Substitutions in a minibinder against bacterial ribosomal protein bS6

Target, small ribosomal subunit protein bS6: MAVVREFETLYIVVPECNEEEQKKVINNLNEAALKAGAEIIKSDVWGKRKLAYLIKKRSEGVYVLLRTKGPAGIPKELDVHIKRTPEILRHLTTTVTKQQLSEEARLRDIANRRAEDARLAAEAAAKREAEAAAEALAADAQAAAEPVIDNQPTEQAVGE

Starting binder, 94 residues: SREEYRELFREFIALSGPSRESRELAGFFFDLVAEIRRLKAEGRVEEARRLARELRRGFPSLRMGERAEEIEARARASGHERLRALFEELEELQ

Predicted complex (target, then binder):
Amino acid sequence: MAVVREFETLYIVVPECNEEEQKKVINNLNEAALKAGAEIIKSDVWGKRKLAYLIKKRSEGVYVLLRTKGPAGIPKELDVHIKRTPEILRHLTTTVTKQQLSEEARLRDIANRRAEDARLAAEAAAKREAEAAAEALAADAQAAAEPVIDNQPTEQAVGE
Amino acid sequence: SREEYRELFREFIALSGPSRESRELAGFFFDLVAEIRRLKAEGRVEEARRLARELRRGFPSLRMGERAEEIEARARASGHERLRALFEELEELQ
Repeated sequence: MAVVREFETLYIVVPECNEEEQKKVINNLNEAALKAGAEIIKSDVWGKRKLAYLIKKRSEGVYVLLRTKGPAGIPKELDVHIKRTPEILRHLTTTVTKQQLSEEARLRDIANRRAEDARLAAEAAAKREAEAAAEALAADAQAAAEPVIDNQPTEQAVGE
Repeated sequence: SREEYRELFREFIALSGPSRESRELAGFFFDLVAEIRRLKAEGRVEEARRLARELRRGFPSLRMGERAEEIEARARASGHERLRALFEELEELQ
């Protein structure tokens, strides 16, 4: 597949769009990508963030990441669509390299390993807590089994 | 301040070039720097640290970390003091 490439497009949607309007802006861009022959790998809303400087008098905007796979014409077609979309303040499209894909896989493996290590450590801690609780409970049961009614002579004459 | 970001932007563009792609990269980069600084000022240091790591290493999806590292290396080699200080600030958070 010598002509298939992956792309990432990061773009900013104006903050005055409500969720429905924002979804429409995102869907329209996704449709433009599909018409350009793209497969949509992901379309993720990163969230509203402050801008370092004003863009068309906005001080914030909603970041969205679109990842696509397909023919080399995808970036041009997205650029054409975005230029016609006043709700998009800024965009950048980059090509995903094999090196980047390998690094993503490596980082995912590291994150998964760390999550598993944390889960195993939590399980071990919970087991220790359960064992300590069981030992404390057994000790209490043993103490309760001994006669507490020793109002016996051991309170004995403390003549001393 | 906005003036500080304009100067940082100019230094970044001097190293990365005047293309639309370079300007958009710089825009995204400095938006994230501003967010990191805001989180620090609000006492949300762990969130700031996490975002700084994402900016430098955790954004492989956009190659933003790789591109920022290229600019950082050039800034250190060329004496762009404001950018160098900024990259040191980000590194210190880690």

The site spanned a sheet face of the target, where Leu10, Ile12, Trp46, Tyr63 and Leu92 offered nonpolar surface beside Arg90, and a neighbouring loop from Leu51 to Leu54. The binder laid helix 2 across the sheet, met the loop with helix 1, and reached target Glu8, Trp46 and Gln100 with residues 59 to 63. Nothing was measured in the lab: every structure and every effect came from a computer prediction. Each mutant was compared with the reference, meaning the best design up to that point, and all substitutions were in the binder.

1. Phe28→Glu with Ser61→Trp underperformed in silico. In the reference, Phe28 of helix 2 lay against target Leu10, Ile12, Tyr63 and Arg90 through Leu92, while the binder's loop residue Ser61 hydrogen-bonded to target Glu8. The mutant could not be placed reliably. A carboxylate would probably suit that largely nonpolar patch poorly, but the bulky tryptophan may also have contributed.

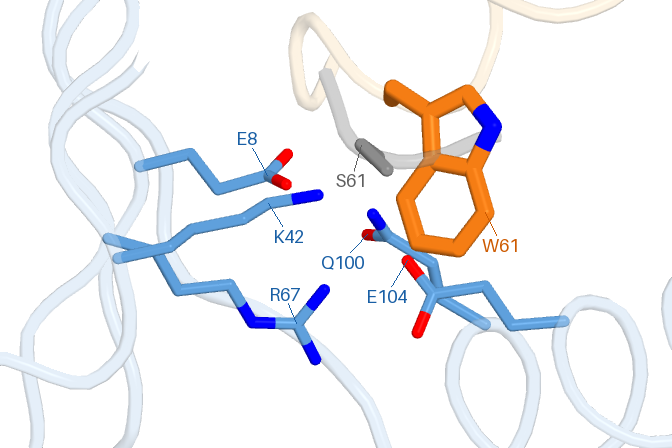
Ser61→Trp overlaid on the reference pose, with the old side chain gray, the new one orange, and target Glu8, Lys42, Arg67, Gln100 and Glu104 blue. Here and below, any dashes link polar atoms that lie close in one sampled model; only those that persist from model to model count as bonds in the text.

2. Val45→Ile made essentially no predicted difference and was not kept. This helix 3 valine had no stable contact with the target, and isoleucine added only one carbon. The mutant's placement was uncertain, however, so its contacts could not be compared.

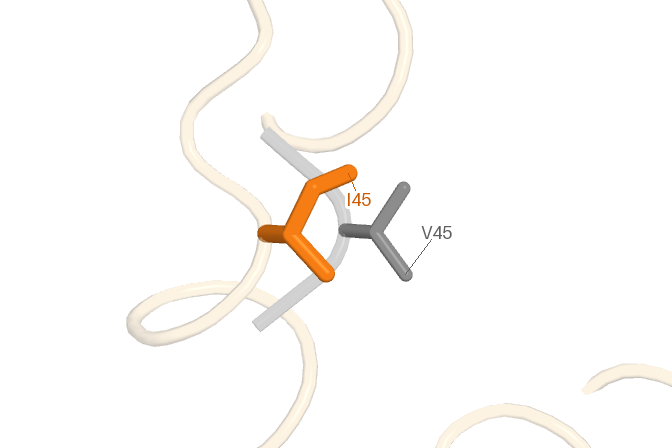
Val45→Ile, with no target residue near enough to draw.

3. Arg6→Glu with Leu51→Arg was expected to help, and this mutant became the reference. Position 6 in helix 1 had no lasting target contact before or after. In helix 3, Leu51 had grazed target Arg49, and Arg51 found no steady partner. Elsewhere, binder Glu35 gained a salt bridge to target Arg49, while binder Ala34 left target Ala52. The benefit may therefore have been indirect, and it could not be assigned to either substitution.

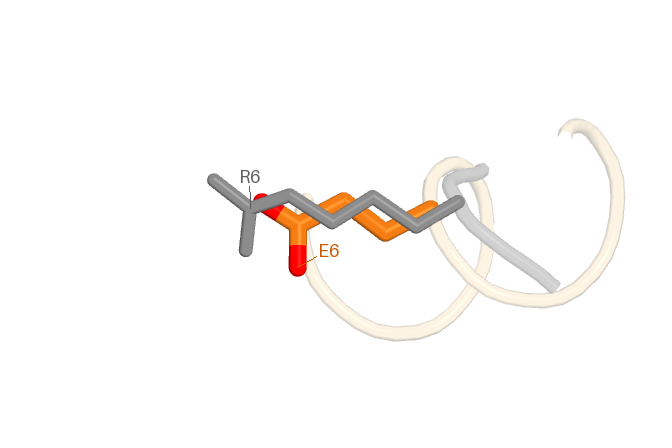
Arg6→Glu, with no target residue within drawing range.

4. Asp31→Gln, Pro60→Arg and Ser61→Tyr together underperformed by a wide margin in silico. Asp31 in helix 2 had touched target Leu51, hydrogen-bonded to the Ala52 backbone and Tyr63, and formed a salt bridge with Arg90. In the binder's loop, the Pro60 backbone had bonded to target Gln100, while Ser61 made only glancing contacts. No dependable pose emerged. Neutral glutamine could not have preserved the salt bridge, a plausible cause, though the loop changes could have mattered too.

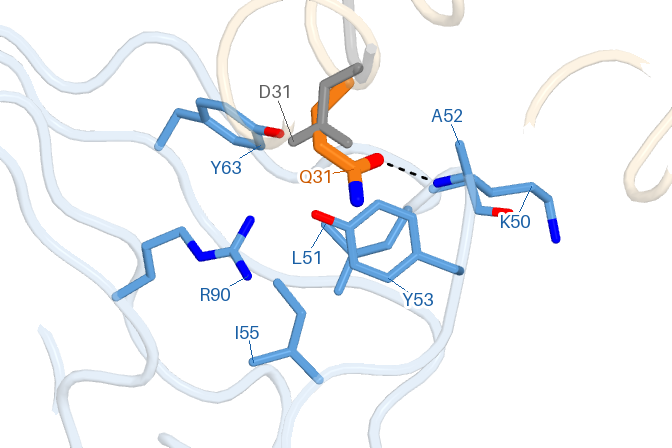
Asp31→Gln among target Lys50, Leu51, Ala52, Tyr53, Ile55, Tyr63 and Arg90.

5. Tyr5→Arg, Glu11→Asp and Phe30→Ile were expected to hurt greatly as a set. Tyr5 in helix 1 and Phe30 in helix 2 had only brushed target Ala52, and Glu11 had no regular target partner. Such light contacts did not explain the drop, and the mutant's position was unresolved. Removing both aromatic rings may have disturbed the binder's own packing.

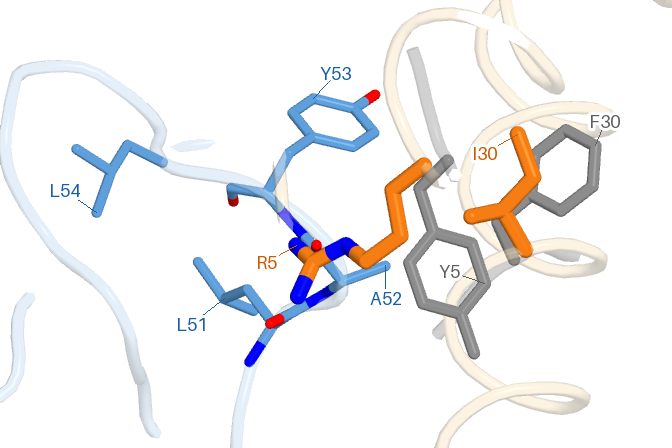
Tyr5→Arg and Phe30→Ile overlaid on the reference pose beside target Leu51, Ala52, Tyr53 and Leu54.

6. Gly27→Asn underperformed in silico. The backbone of this helix 2 glycine had hydrogen-bonded to target Arg90, whereas asparagine merely rested against it. Binder Asp31 also lost its packing with target Tyr63, and new contacts from binder Tyr5, Ala34 and Ser61 did not compensate. Having no side chain probably let glycine approach the target more closely.

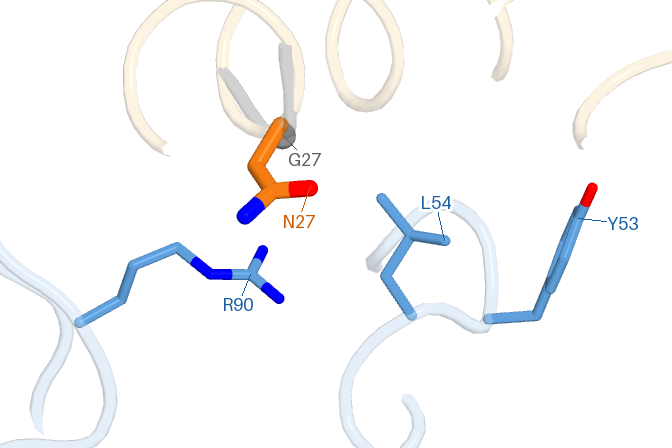
Gly27→Asn near target Tyr53, Leu54 and Arg90.

7. With Leu32→Phe, the prediction stayed about level, and the reference was retained. Leucine at this helix 2 position had made no consistent target contact. The larger ring reached target Trp46 and Tyr63, and the binder's Ser61 backbone gained a hydrogen bond to target Thr94, yet these additions brought no clear advantage.

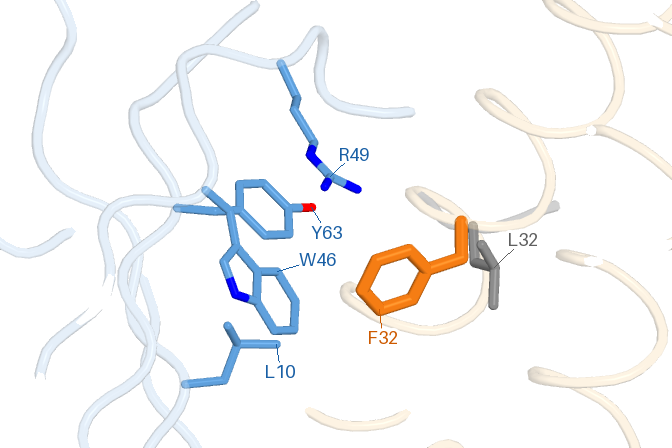
Leu32→Phe beside target Leu10, Trp46, Arg49 and Tyr63.

8. The mutant combining Glu6→Arg, Phe9→Ala and Arg67→Leu strongly outperformed the reference in silico and replaced it. In helix 1, the restored Arg6 skimmed target Tyr53 and Leu54, and Ala9 still met Tyr53 despite its smaller size. In helix 4, Leu67 gave up the arginine's faint contacts with target Leu92 and Thr94. Binder Arg2 gained packing against target Leu54, as did binder Arg20 and Glu24 against target His91. Meanwhile, binder Pro60 lost its bond to target Gln100, and binder Leu62 left target Leu10. A smaller residue 9 may have let helix 1 settle better against the loop, but no substitution was tested alone.

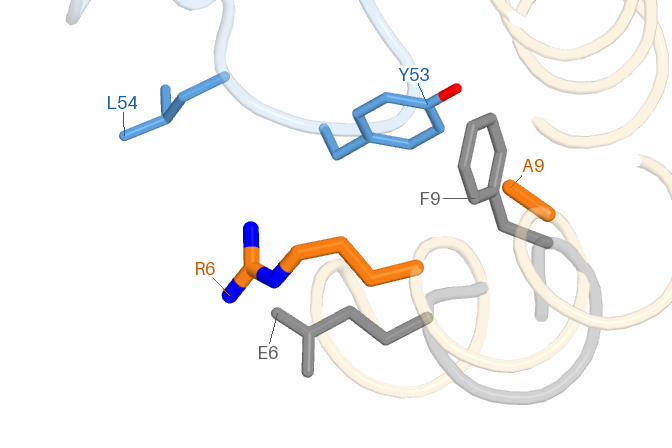
Phe9→Ala and Glu6→Arg beside target Tyr53 and Leu54.

9. Arg2→Glu was expected to hurt severely. Arg2, at the start of helix 1, had lain against target Tyr53 and Leu54, while glutamate only just reached target Lys50. The binder shifted: its Ala9 left target Tyr53, and its Arg20 lost both a salt bridge to target Asp79 and a hydrogen bond to the His91 backbone. Binder Glu35 gained packing against target Arg49. The long arginine side chain seemed to help hold the whole binder in register.

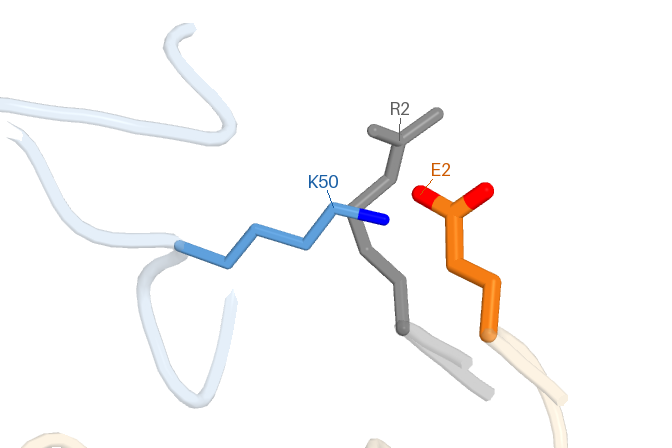
Arg2→Glu near target Lys50, with the reference binder overlaid on the mutant's pose.

10. Ala68→Ile outperformed the reference in silico and was carried forward. Neither residue at this helix 4 position made a persistent target contact, so the contacts did not explain the gain. Better packing within the binder was one possibility.

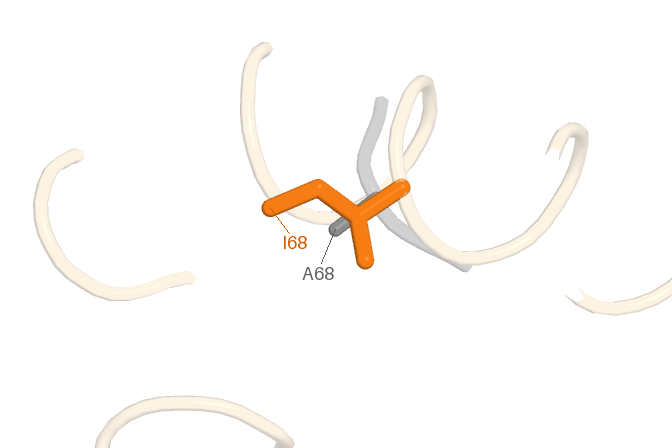
Ala68→Ile, with no target residue close enough to show.

11. Leu62→Pro was predicted to be roughly neutral and was not adopted. Leucine had leaned on target Gln99 and Gln100, and proline kept only the Gln100 contact. Its location at the beginning of helix 4 may explain the tolerance, since proline fits a first helical turn more easily than later ones.

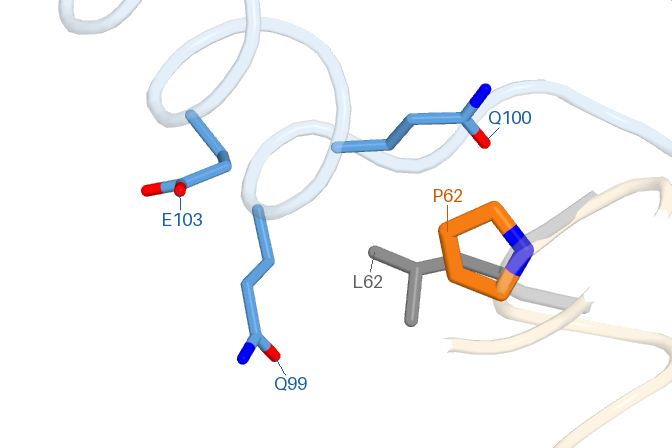
Leu62→Pro near target Gln99, Gln100 and Glu103.

12. Glu42→Ser left the computed outcome about the same, so glutamate stayed. Neither side chain engaged the target steadily from this part of helix 2, suggesting that the charge mattered little to the interface.

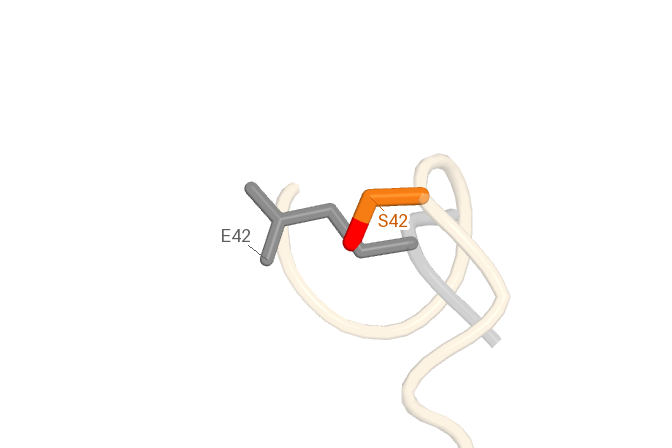
Glu42→Ser, with no target residue near enough to appear.

13. Together, Glu21→Asp and Gly27→Trp underperformed badly in silico. Both lay in helix 2, where residue 21 kept its contact with target Leu92. Tryptophan pressed against target Tyr53 and Arg90 in place of the glycine's backbone hydrogen bonds to them. Binder Ala9 lost target Tyr53, although binder Glu24 gained target Leu92. Crowding at position 27 would agree with the asparagine result, but Asp21 could have shared the blame.

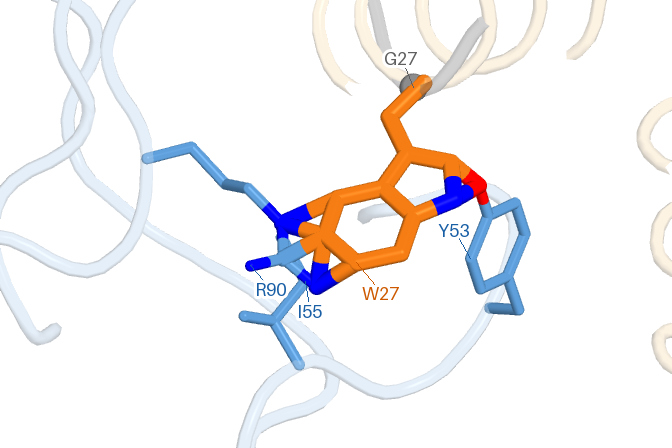
Gly27→Trp beside target Tyr53, Ile55 and Arg90.

14. Glu21→Val was expected to hurt. Glutamate had rested on target Leu92, and valine, though more hydrophobic, did not maintain that contact. The salt bridges from binder Arg20 to target Asp79 and from binder Glu24 to target Arg90 disappeared, along with the bond from binder Gly27 to target Tyr53. A short, β-branched residue may have lacked the reach or unsettled this end of helix 2.

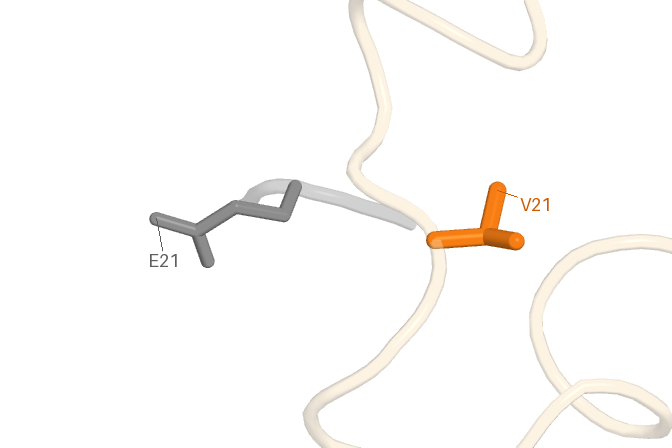
Glu21→Val, with the reference binder overlaid on the mutant's pose and no target residue close enough to draw.

15. Ala9→Ser paired with Asp31→Arg greatly underperformed in silico. Ala9 had contacted target Tyr53, and Asp31 had linked the target's Ala52 backbone, Tyr63 and Arg90. The mutant had no trustworthy placement. In the reference pose, arginine would have put a large positive group beside target Arg90, a likely problem, although the effect of the more polar serine could not be separated.

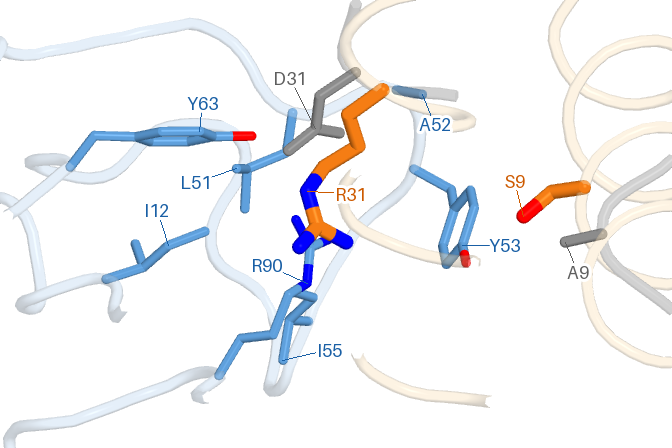
Asp31→Arg and Ala9→Ser overlaid on the reference pose near target Leu51, Ala52, Tyr53, Tyr63 and Arg90.

16. Glu21→Asp with Phe30→Tyr was expected to hurt a great deal. In helix 2, Asp21 still met target Leu92, and Tyr30 kept a faint contact with target Ala52 while losing one with Tyr53. Binder Ser61 gained a hydrogen bond to target Glu8. These small changes did not account for the result, and either the shorter acid or the added hydroxyl could have been responsible.

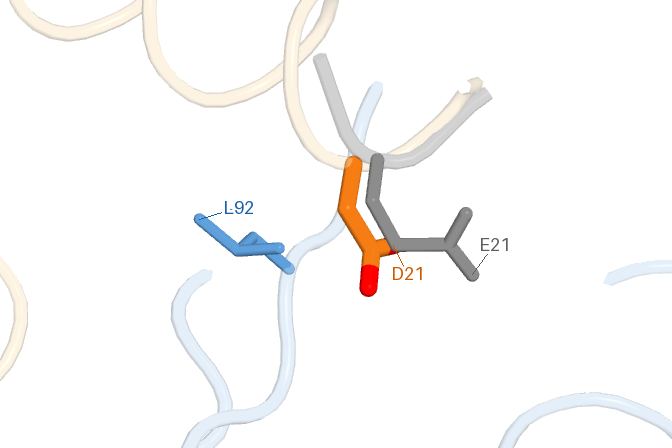
Glu21→Asp beside target Leu92.

The best design overall was mutant 10, which differed from the start by Phe9→Ala, Leu51→Arg, Arg67→Leu and Ala68→Ile. It far outperformed the starting binder in silico, and its interface was predicted with confidence.

Final binder: SREEYRELAREFIALSGPSRESRELAGFFFDLVAEIRRLKAEGRVEEARRRARELRRGFPSLRMGELIEEIEARARASGHERLRALFEELEELQ

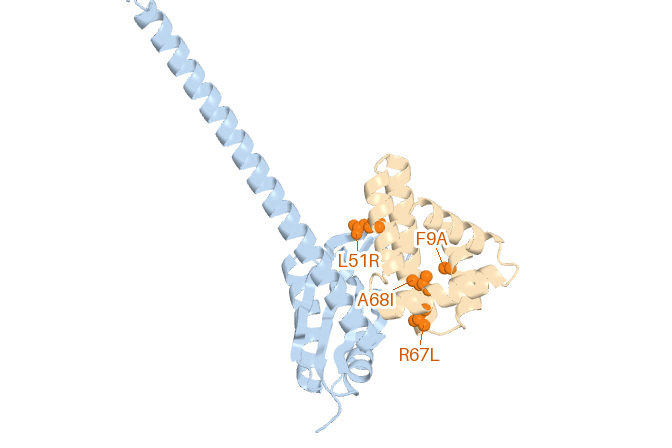
The whole final complex, with the target pale blue, the binder pale orange, and side chains that differ from the start as orange spheres.

Against this target, the predictions favored a binder whose helix 2 matched both the nonpolar sheet and its polar rim. An aromatic Phe28 covered the patch around target Leu10, Ile12 and Tyr63, and a short, acidic Asp31 joined the target loop to Tyr63 and Arg90. Mutants replacing either fared worse, though always alongside other substitutions. Single substitutions supported glycine at binder position 27, glutamate at 21 and arginine at 2, the last lying against target Tyr53 and Leu54. Binder Arg20 and Glu24 supplied complementary charges for target Asp79 and Arg90, while binder Phe59 and Pro60 covered target Trp46.

The predictions also favored isoleucine at binder position 68, outside the interface, and a small Ala9 as part of a combined change. Binder positions 32, 42 and 62 tolerated the replacements tried, as did 45 with less certainty. The changes to avoid were added bulk at 27, an acid at 2 and valine at 21, and, on evidence from combined substitutions only, a charge at 28, loss of the acid at 31, aspartate at 21 and replacement of Phe30.